A nanobody against a VbhA antitoxin domain

The surface covered by the nanobody was largely helical, with aliphatic, aromatic and charged side chains lying near one another. It belonged to an antitoxin VbhA domain-containing protein from Rhizobium sp. NFR07. All structures and effects on binding described here were inferred by computation, and none was observed in an experiment.

Target sequence: MTQERRRAVFETILKKTEERGDKFEDDPGFRASVEEWITGTIEISDLWERYRALCRMRQSAKAVIRSKLK

Starting nanobody: QVQLVESGGGSVQAGGSLRLSCAASGNISKIDAMGWFRQGPGKEREGVASIIRGSGRTYYTDSVKGRFTISQDNAKNTIYLQMNSLKPEDTAMYFCAGLDLDIELLYFPFAIDYWGRGTQVTVSS

Backbone model:
């Protein structure tokens, strides 16, 4: 997939997300990783692993907050 | 506008087989790719298999290659996941996913347009 195709795919995903009334992931680190994928610096599997890492961090933070409410 | 309804989940012993179905209804012209994700206890949702509706091209995560087969019946707007040689680590809630782009969707969970409610698969040893 060319850089031009990757950018078009991402822009389409952003537009569709906004049309649903949803907010696409806005973490600056993840947004930078999307640009790395678009330019071919990383592959889509690397981008996915970075998103999974972000989600794991968020779940860990929620668990800490929940345990402190006891 | 689009509903995805999974069926075929259940409990099975290791080495067994199950076949999942996902029927799409509503504005199905908005679905170019369909597939399966799964989420195990305490784990993150991960891609399993996907199919491009127009081309029939299939994609699989490495852990299921040779054991799972995705297929489609476009006359019924339904995809299937044939799961053979099941292992305890395949235990998860299995979700049908739909995307209004003709790309391999296993690595785009953040972009999925439509999700089903899921069907539970439990594999006992």
């Amino acid at each position: 997939m060319t850089q031009e195709r990757r950018r078009a795919v991402f822009e389409t995903i952003l537009k569709k997300t906004e049309e649903r009334g949803d907010k696409f992931e806005d973490d600056p680190g993840f947004r930078a990783s999307v640009e790395e994928w678009i330019t071919g610096t990383i592959e889509i599997s690397d981008l996915w692993e970075r998103y999974r890492a972000l989600c794991r961090m968020r779940q860990s933070a929620k668990a800490v907050i929940r345990s402190k409410l006891k | 506008q689009v509903q995805l309804v999974e069926s075929g989940g259940g409990s099975v012993q290791a080495g067994g087989s199950l076949r999942l179905s996902c029927a799409a209804s509503g504005n199905i012209s908005k679905i170019d790719a369909m597939g399966w994700f799964r989420q195990g206890p305490g784990k993150e949702r991960e891609g399993v298999a996907s199919i491009i509706r127009g081309s029939g091209r299939t994609y699989y995560t490495d852990s299921v290659k040779g054991r799972f087969t995705i297929s489609q019946d476009n006359a019924k707007n339904t995809i299937y996941l044939q799961m053979n040689s099941l292992k305890p680590e395949d235990t998860a809630m299995y979700f049908c996913a739909g995307l209004d782009l003709d790309i391999e969707l296993l690595y785009f969970p953040f972009a999925i347009d439509y999700w089903g409610r899921g069907t539970q698969v439990t594999v006992s040893s």

Residues were numbered sequentially along each chain, without an antibody numbering scheme. Each mutant was made from the incumbent, the best design up to that point, and compared with it. The starting nanobody had no reliably modelled position on the target.

The first mutant changed Tyr107 to Asp and Ile112 to Leu, both in the binder's CDR3 loop, and ranked worse. It exchanged an aromatic ring for a carboxylate and shifted an aliphatic branch. Neither design docked convincingly, so no contact could explain the difference.

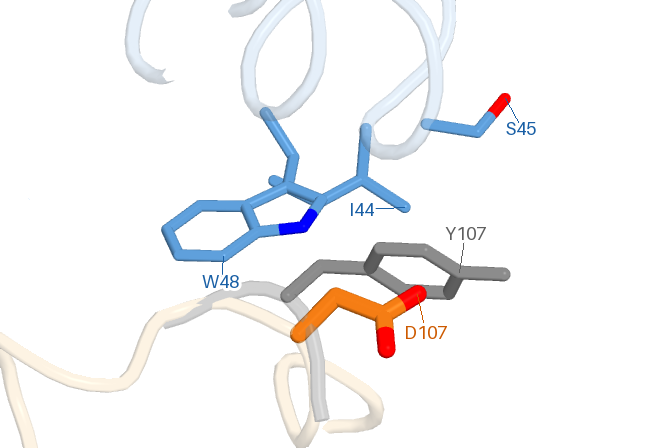
Tyr107 to Asp is shown with the target's Ile44, Ser45 and Trp48, the old side chain in gray, the new in orange and target residues in blue. Each close-up shows one of several predicted models, with close polar atoms joined by dashes; the text counts only contacts that most of the models share.

Replacing Asp100 with Pro and Phe108 with Asp in CDR3 made the nanobody less likely to bind, by the model. Proline restricted the backbone, and a charge took the place of a hydrophobic ring. The placement stayed uncertain, leaving the cause open.

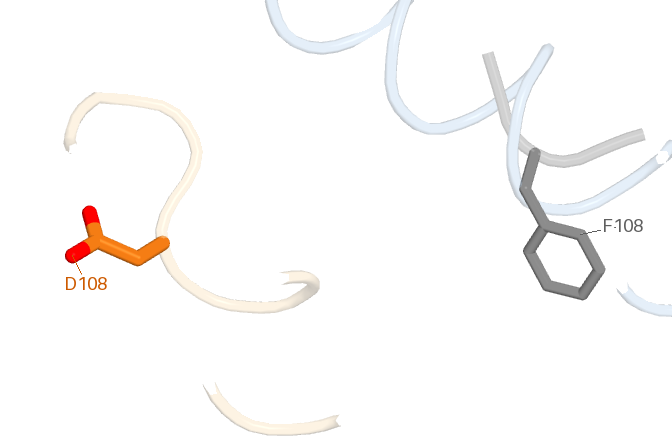
Phe108 to Asp is shown with the old binder laid onto the new pose and no target residue near enough to draw.

A mutant with Ile103 to Val and Phe110 to Met, again in CDR3, ranked about level with the incumbent. Both positions stayed hydrophobic while becoming smaller. No dependable interface appeared, and the starting design was retained.

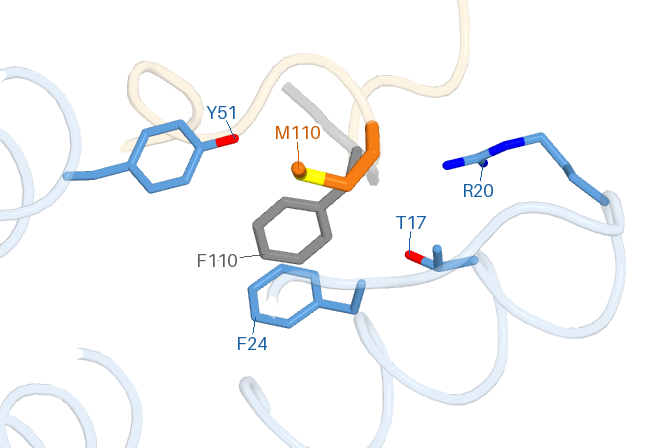
Phe110 to Met is shown with the target's Thr17, Arg20, Phe24 and Tyr51, the old binder laid onto the new pose.

The CDR3 pair Leu101 to Phe and Phe108 to Asn was predicted to destabilize the complex. One position gained an aromatic ring and the other gave one up for a small amide. Without a trustworthy pose, the two effects could not be traced.

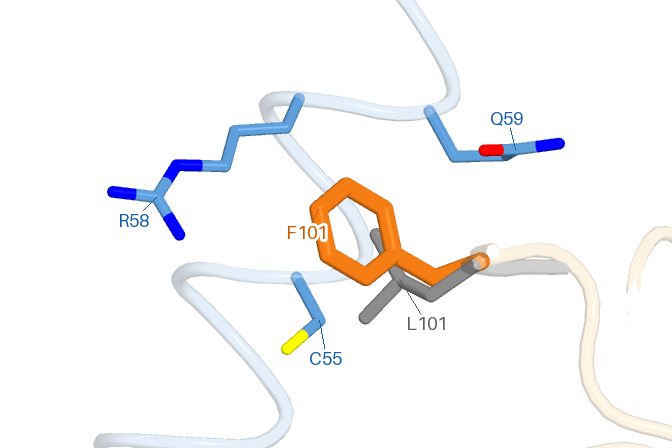
Leu101 to Phe is shown with the target's Cys55, Arg58 and Gln59, the old binder laid onto the new pose.

Lys30 to Ser in CDR1, together with Tyr107 to Leu in CDR3, ranked worse. The mutant lost a positive charge and a phenolic ring, but the model could place it no more reliably than the incumbent.

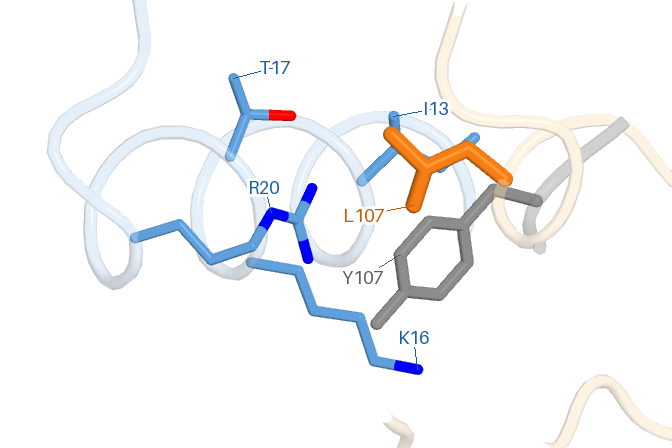
Tyr107 to Leu is shown with the target's Ile13, Lys16, Thr17 and Arg20, the old binder laid onto the new pose.

With Leu101 to Asp and Asp113 to Tyr, the nanobody was less likely to bind, by the model. These replacements in effect moved a negative charge from the end of CDR3 toward its beginning. The geometry was again too uncertain to supply a reason.

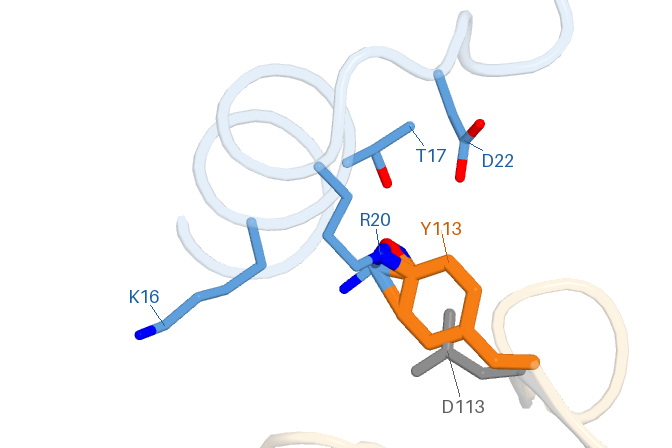
Asp113 to Tyr is shown with the target's Lys16, Thr17, Arg20 and Asp22, the old binder laid onto the new pose.

Changing Phe108 to Gly and Asp113 to Asn gave a mutant that ranked worse. CDR3 lost a whole side chain at one position and a charge at the other, and no settled pose emerged. The starting design remained the incumbent.

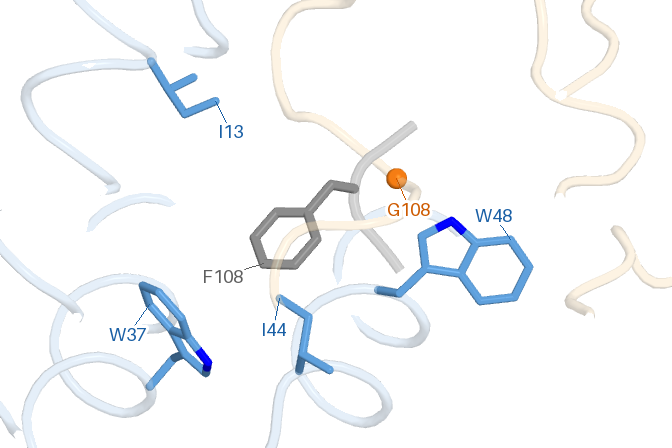
Phe108 to Gly is shown with the target's Ile13, Trp37, Ile44 and Trp48.

The combination of Leu99 to Thr and Phe108 to Trp, both in CDR3, was predicted to stabilize the complex. A well-defined interface now appeared. Trp108 lay against the target's Phe10, Ile13, Phe24, Trp37, Ile44 and Leu47, while the hydroxyl-bearing Thr99 made a hydrogen bond to the target's Lys16. The broad indole probably filled this hydrophobic pocket better than a phenyl ring could, which would also fit the poorer mutants with Asp, Asn or Gly here. The two replacements shared the credit, and both passed into the new incumbent.

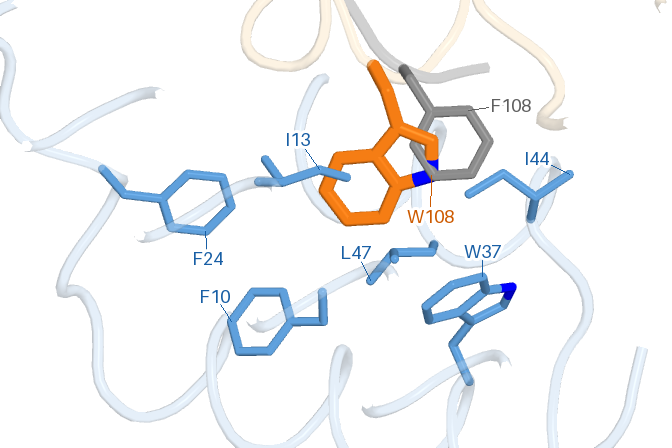
Phe108 to Trp is shown among the target's Phe10, Ile13, Phe24, Trp37, Ile44 and Leu47.

Ile103 to Pro with Glu104 to Asp, neighbours in CDR3, ranked far worse. In the incumbent, Ile103 had rested on the target's Val9 and Glu104 on the target's Ile44, but the mutant had no reliable placement. Proline may have bent the loop away from the surface, and Asp offered less carbon chain to lay against an isoleucine.

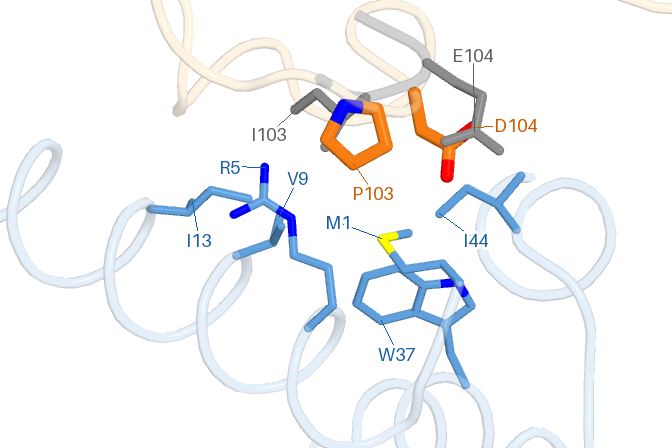
Ile103 to Pro and Glu104 to Asp are shown with target residues including Arg5, Val9, Trp37 and Ile44.

A mutant carrying Ala111 to Gly and Asp113 to Phe in CDR3 was much less likely to bind, by the model. Ala111 had touched the target's Ile13 and made a backbone hydrogen bond to its Lys16, and Asp113 had formed a salt bridge with that same lysine. The defined pose was lost. Glycine removed a methyl group and loosened the backbone, while Phe could not balance a positive charge, so either might have been responsible.

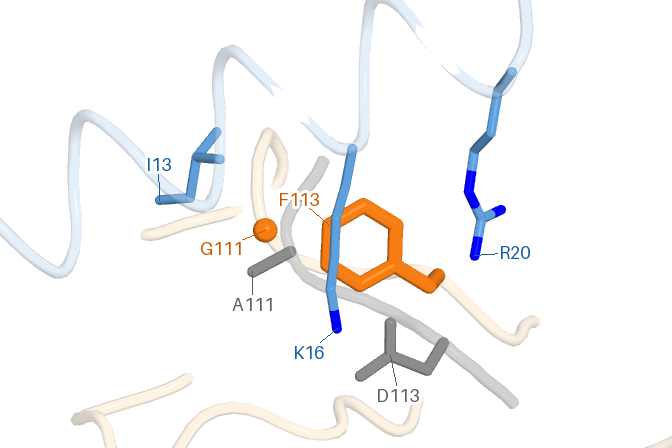
Ala111 to Gly and Asp113 to Phe are shown with the target's Ile13, Lys16 and Arg20.

Ile28 to Thr in CDR1 and Phe110 to Asn in CDR3 together ranked better. Position 28 had no lasting contact with the target in either form. Phe110 had lain against the target's Thr17 and Phe24, with a backbone hydrogen bond to its Arg20. Asn110 kept the Phe24 and Arg20 contacts and added a hydrogen bond to Thr17, while the binder's Leu101 gained contact with the target's Ile13. A small amide plausibly suited this partly polar edge of the pocket, although an indirect effect of Thr28 could not be excluded. Both replacements were carried forward.

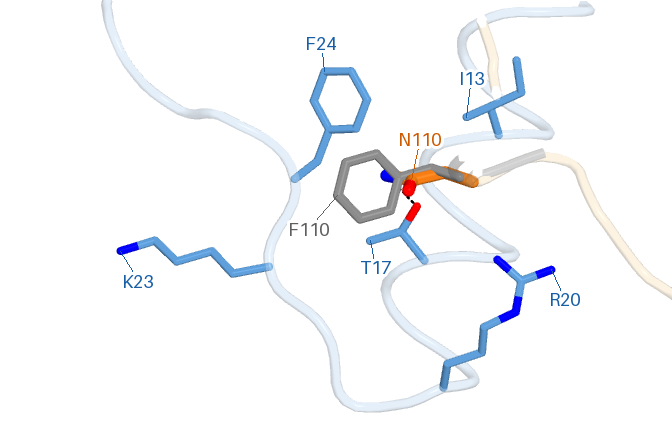
Phe110 to Asn is shown with the target's Ile13, Thr17, Arg20, Lys23 and Phe24.

The CDR3 replacements Leu101 to Gln and Asp113 to Glu were predicted to destabilize the complex severely. Leu101 had covered the target's Thr12 and Ile13, and Asp113 had paired with the target's Lys16. The mutant could no longer be placed with confidence. A polar amide was probably a poor substitute for leucine on that helix, and Glu, though still acidic, may have held its charge too far out.

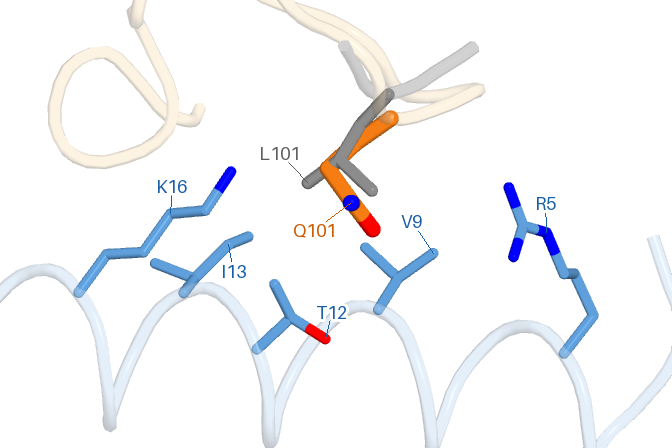
Leu101 to Gln is shown with the target's Arg5, Val9, Thr12, Ile13 and Lys16.

With Leu106 to Ile and Tyr107 to Val in CDR3, the nanobody was more likely to bind, by the model. Leu106 had made no consistent contact, whereas Ile106 reached the target's Trp48. Val107 preserved the contacts of Tyr107 with the target's Ile44 and Trp48. The binder's Tyr59, in CDR2, also settled against the target's Ser45 and Trp48, while the hydrogen bond from Thr99 to the target's Lys16 disappeared.

The compact, beta-branched pair may have let the nanobody sit closer to this helix. Hydrophobicity alone seemed an incomplete explanation, since Leu107 had appeared in a poorer mutant, albeit on a different background. Ile106 and Val107 both joined the incumbent.

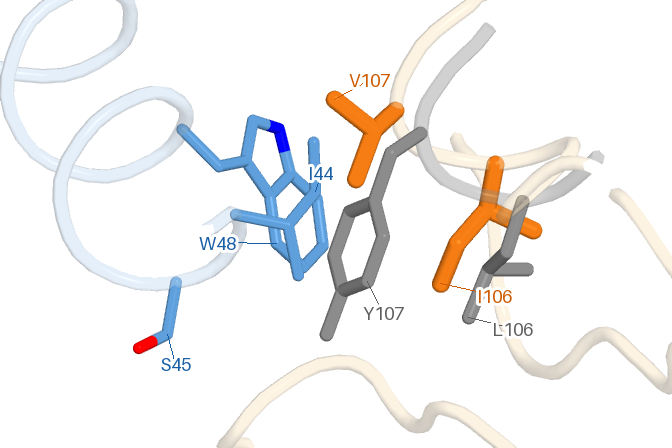
Leu106 to Ile and Tyr107 to Val are shown with the target's Ile44, Ser45 and Trp48.

Asp100 to Pro combined with Asn110 to Lys, both in CDR3, ranked far worse. Asp100 had formed a salt bridge with the target's Lys16, which Pro100 only grazed. Lys110 kept the backbone hydrogen bond to the target's Arg20 and found a salt bridge with its Asp22, but gave up the contact with its Thr17. Leu101 also lost the target's Ile13, and Ala111 its backbone hydrogen bond to the target's Lys16. The new ion pair apparently could not compensate for this wider loosening of the loop.

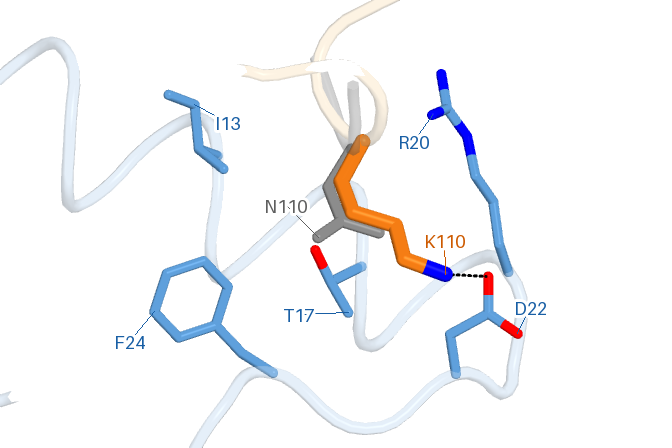
Asn110 to Lys is shown with the target's Ile13, Thr17, Arg20, Asp22 and Phe24.

Leu101 to Phe with Trp108 to Gly left the CDR3 mutant much less likely to bind, by the model. Leu101 had spanned the target's Val9, Thr12 and Ile13, and Trp108 had occupied the hydrophobic pocket, by now touching the target's Val34 as well. No credible pose survived. Emptying the pocket was the likeliest cause, though the bulkier Phe101 may have added to the damage.

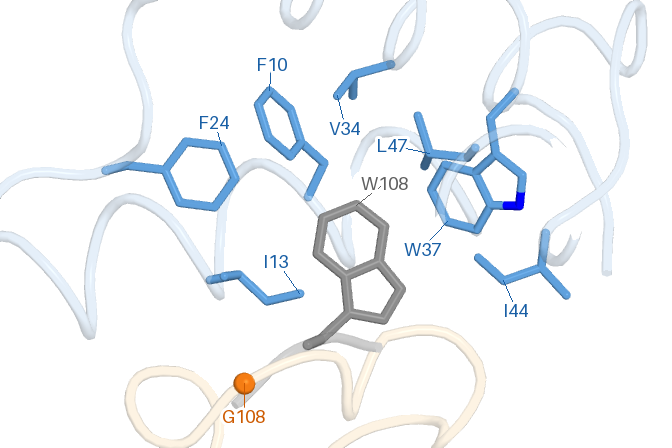
Trp108 to Gly is shown with the target's Phe10, Ile13, Phe24, Val34, Trp37, Ile44 and Leu47, the mutant laid onto the earlier design's pose.

A mutant with Leu101 to Pro and Asp102 to Ser in CDR3 ranked far worse. Besides the leucine's hydrophobic contacts, the incumbent had a salt bridge from Asp102 to the target's Arg5. Proline could not match the reach of leucine, nor serine the charge of aspartate, which may explain why the placement became uncertain.

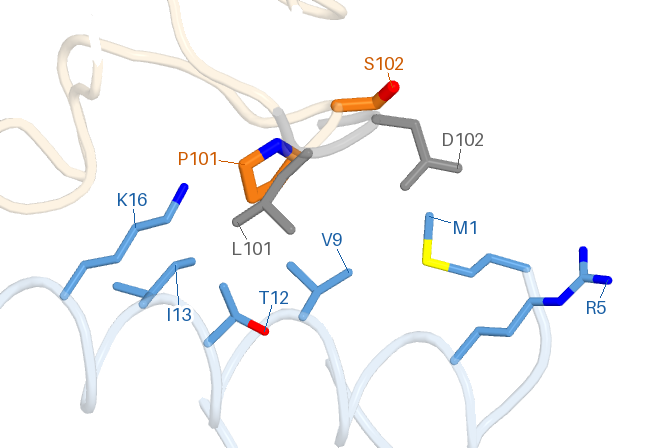
Leu101 to Pro and Asp102 to Ser are shown with target residues including Arg5, Val9, Thr12 and Ile13.

Asp102 to Glu and Glu104 to Gln, also in CDR3, were predicted to destabilize the complex greatly. Glu102 lost the salt bridge to the target's Arg5 and merely brushed its Met1. Gln104 did not maintain the contact that Glu104 had made with the target's Ile44. The binder's Asn110 gained contact with the target's Phe24, evidently to little benefit. Even these conservative replacements seemed to upset a loop that relied on particular side-chain lengths and charges.

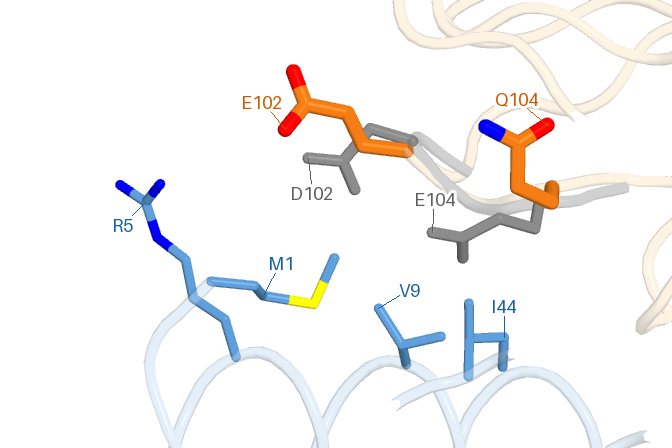
Asp102 to Glu and Glu104 to Gln are shown with the target's Met1, Arg5, Val9 and Ile44.

The best design overall carried Ile28 to Thr, Leu99 to Thr, Leu106 to Ile, Tyr107 to Val, Phe108 to Trp and Phe110 to Asn. It ranked far better than the starting nanobody, and its interface was modelled with confidence.

Final nanobody: QVQLVESGGGSVQAGGSLRLSCAASGNTSKIDAMGWFRQGPGKEREGVASIIRGSGRTYYTDSVKGRFTISQDNAKNTIYLQMNSLKPEDTAMYFCAGTDLDIELIVWPNAIDYWGRGTQVTVSS

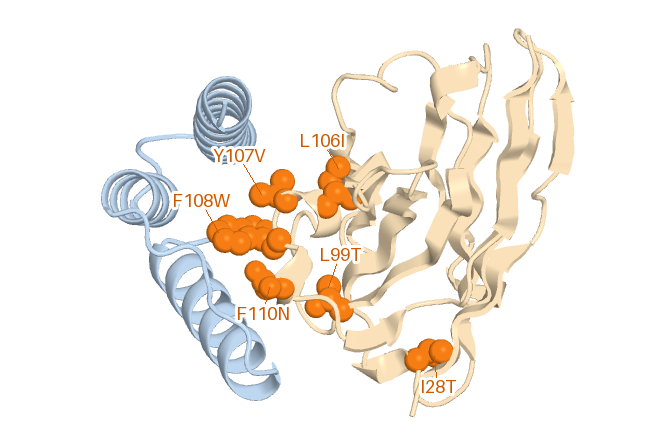
The whole final complex is shown with the target in pale blue, the binder in pale orange and side chains that differ from the start as orange spheres.

The predictions favored a binder built around a large aromatic anchor, Trp108, in the pocket between the target's Phe10, Ile13, Phe24, Val34, Trp37, Ile44 and Leu47. Around it they favored aliphatic side chains: Leu101, Ile103 and Ala111 along the target helix bearing Val9 and Ile13, and Ile106 and Val107 by the target's Trp48, supported by the binder's Tyr59. Glu104 lay against the target's Ile44, and a small polar residue, Asn110, suited the edge by the target's Thr17.

The target's basic residues were best met by aspartates. The binder's Asp102 paired with Arg5, Asp100 with Lys16, Asp113 with Lys16 and Arg20, and the framework's Asp62 with Arg52. Backbone hydrogen bonds from binder positions 110 to 112 further secured the target's Lys16 and Arg20.

Because replacements always came in pairs, these preferences remained inferences. Within that limit, the predictions argued against small or polar residues at binder position 108, against replacing Leu101, against proline at 100, 101 or 103, and against neutralizing or lengthening the CDR3 aspartates.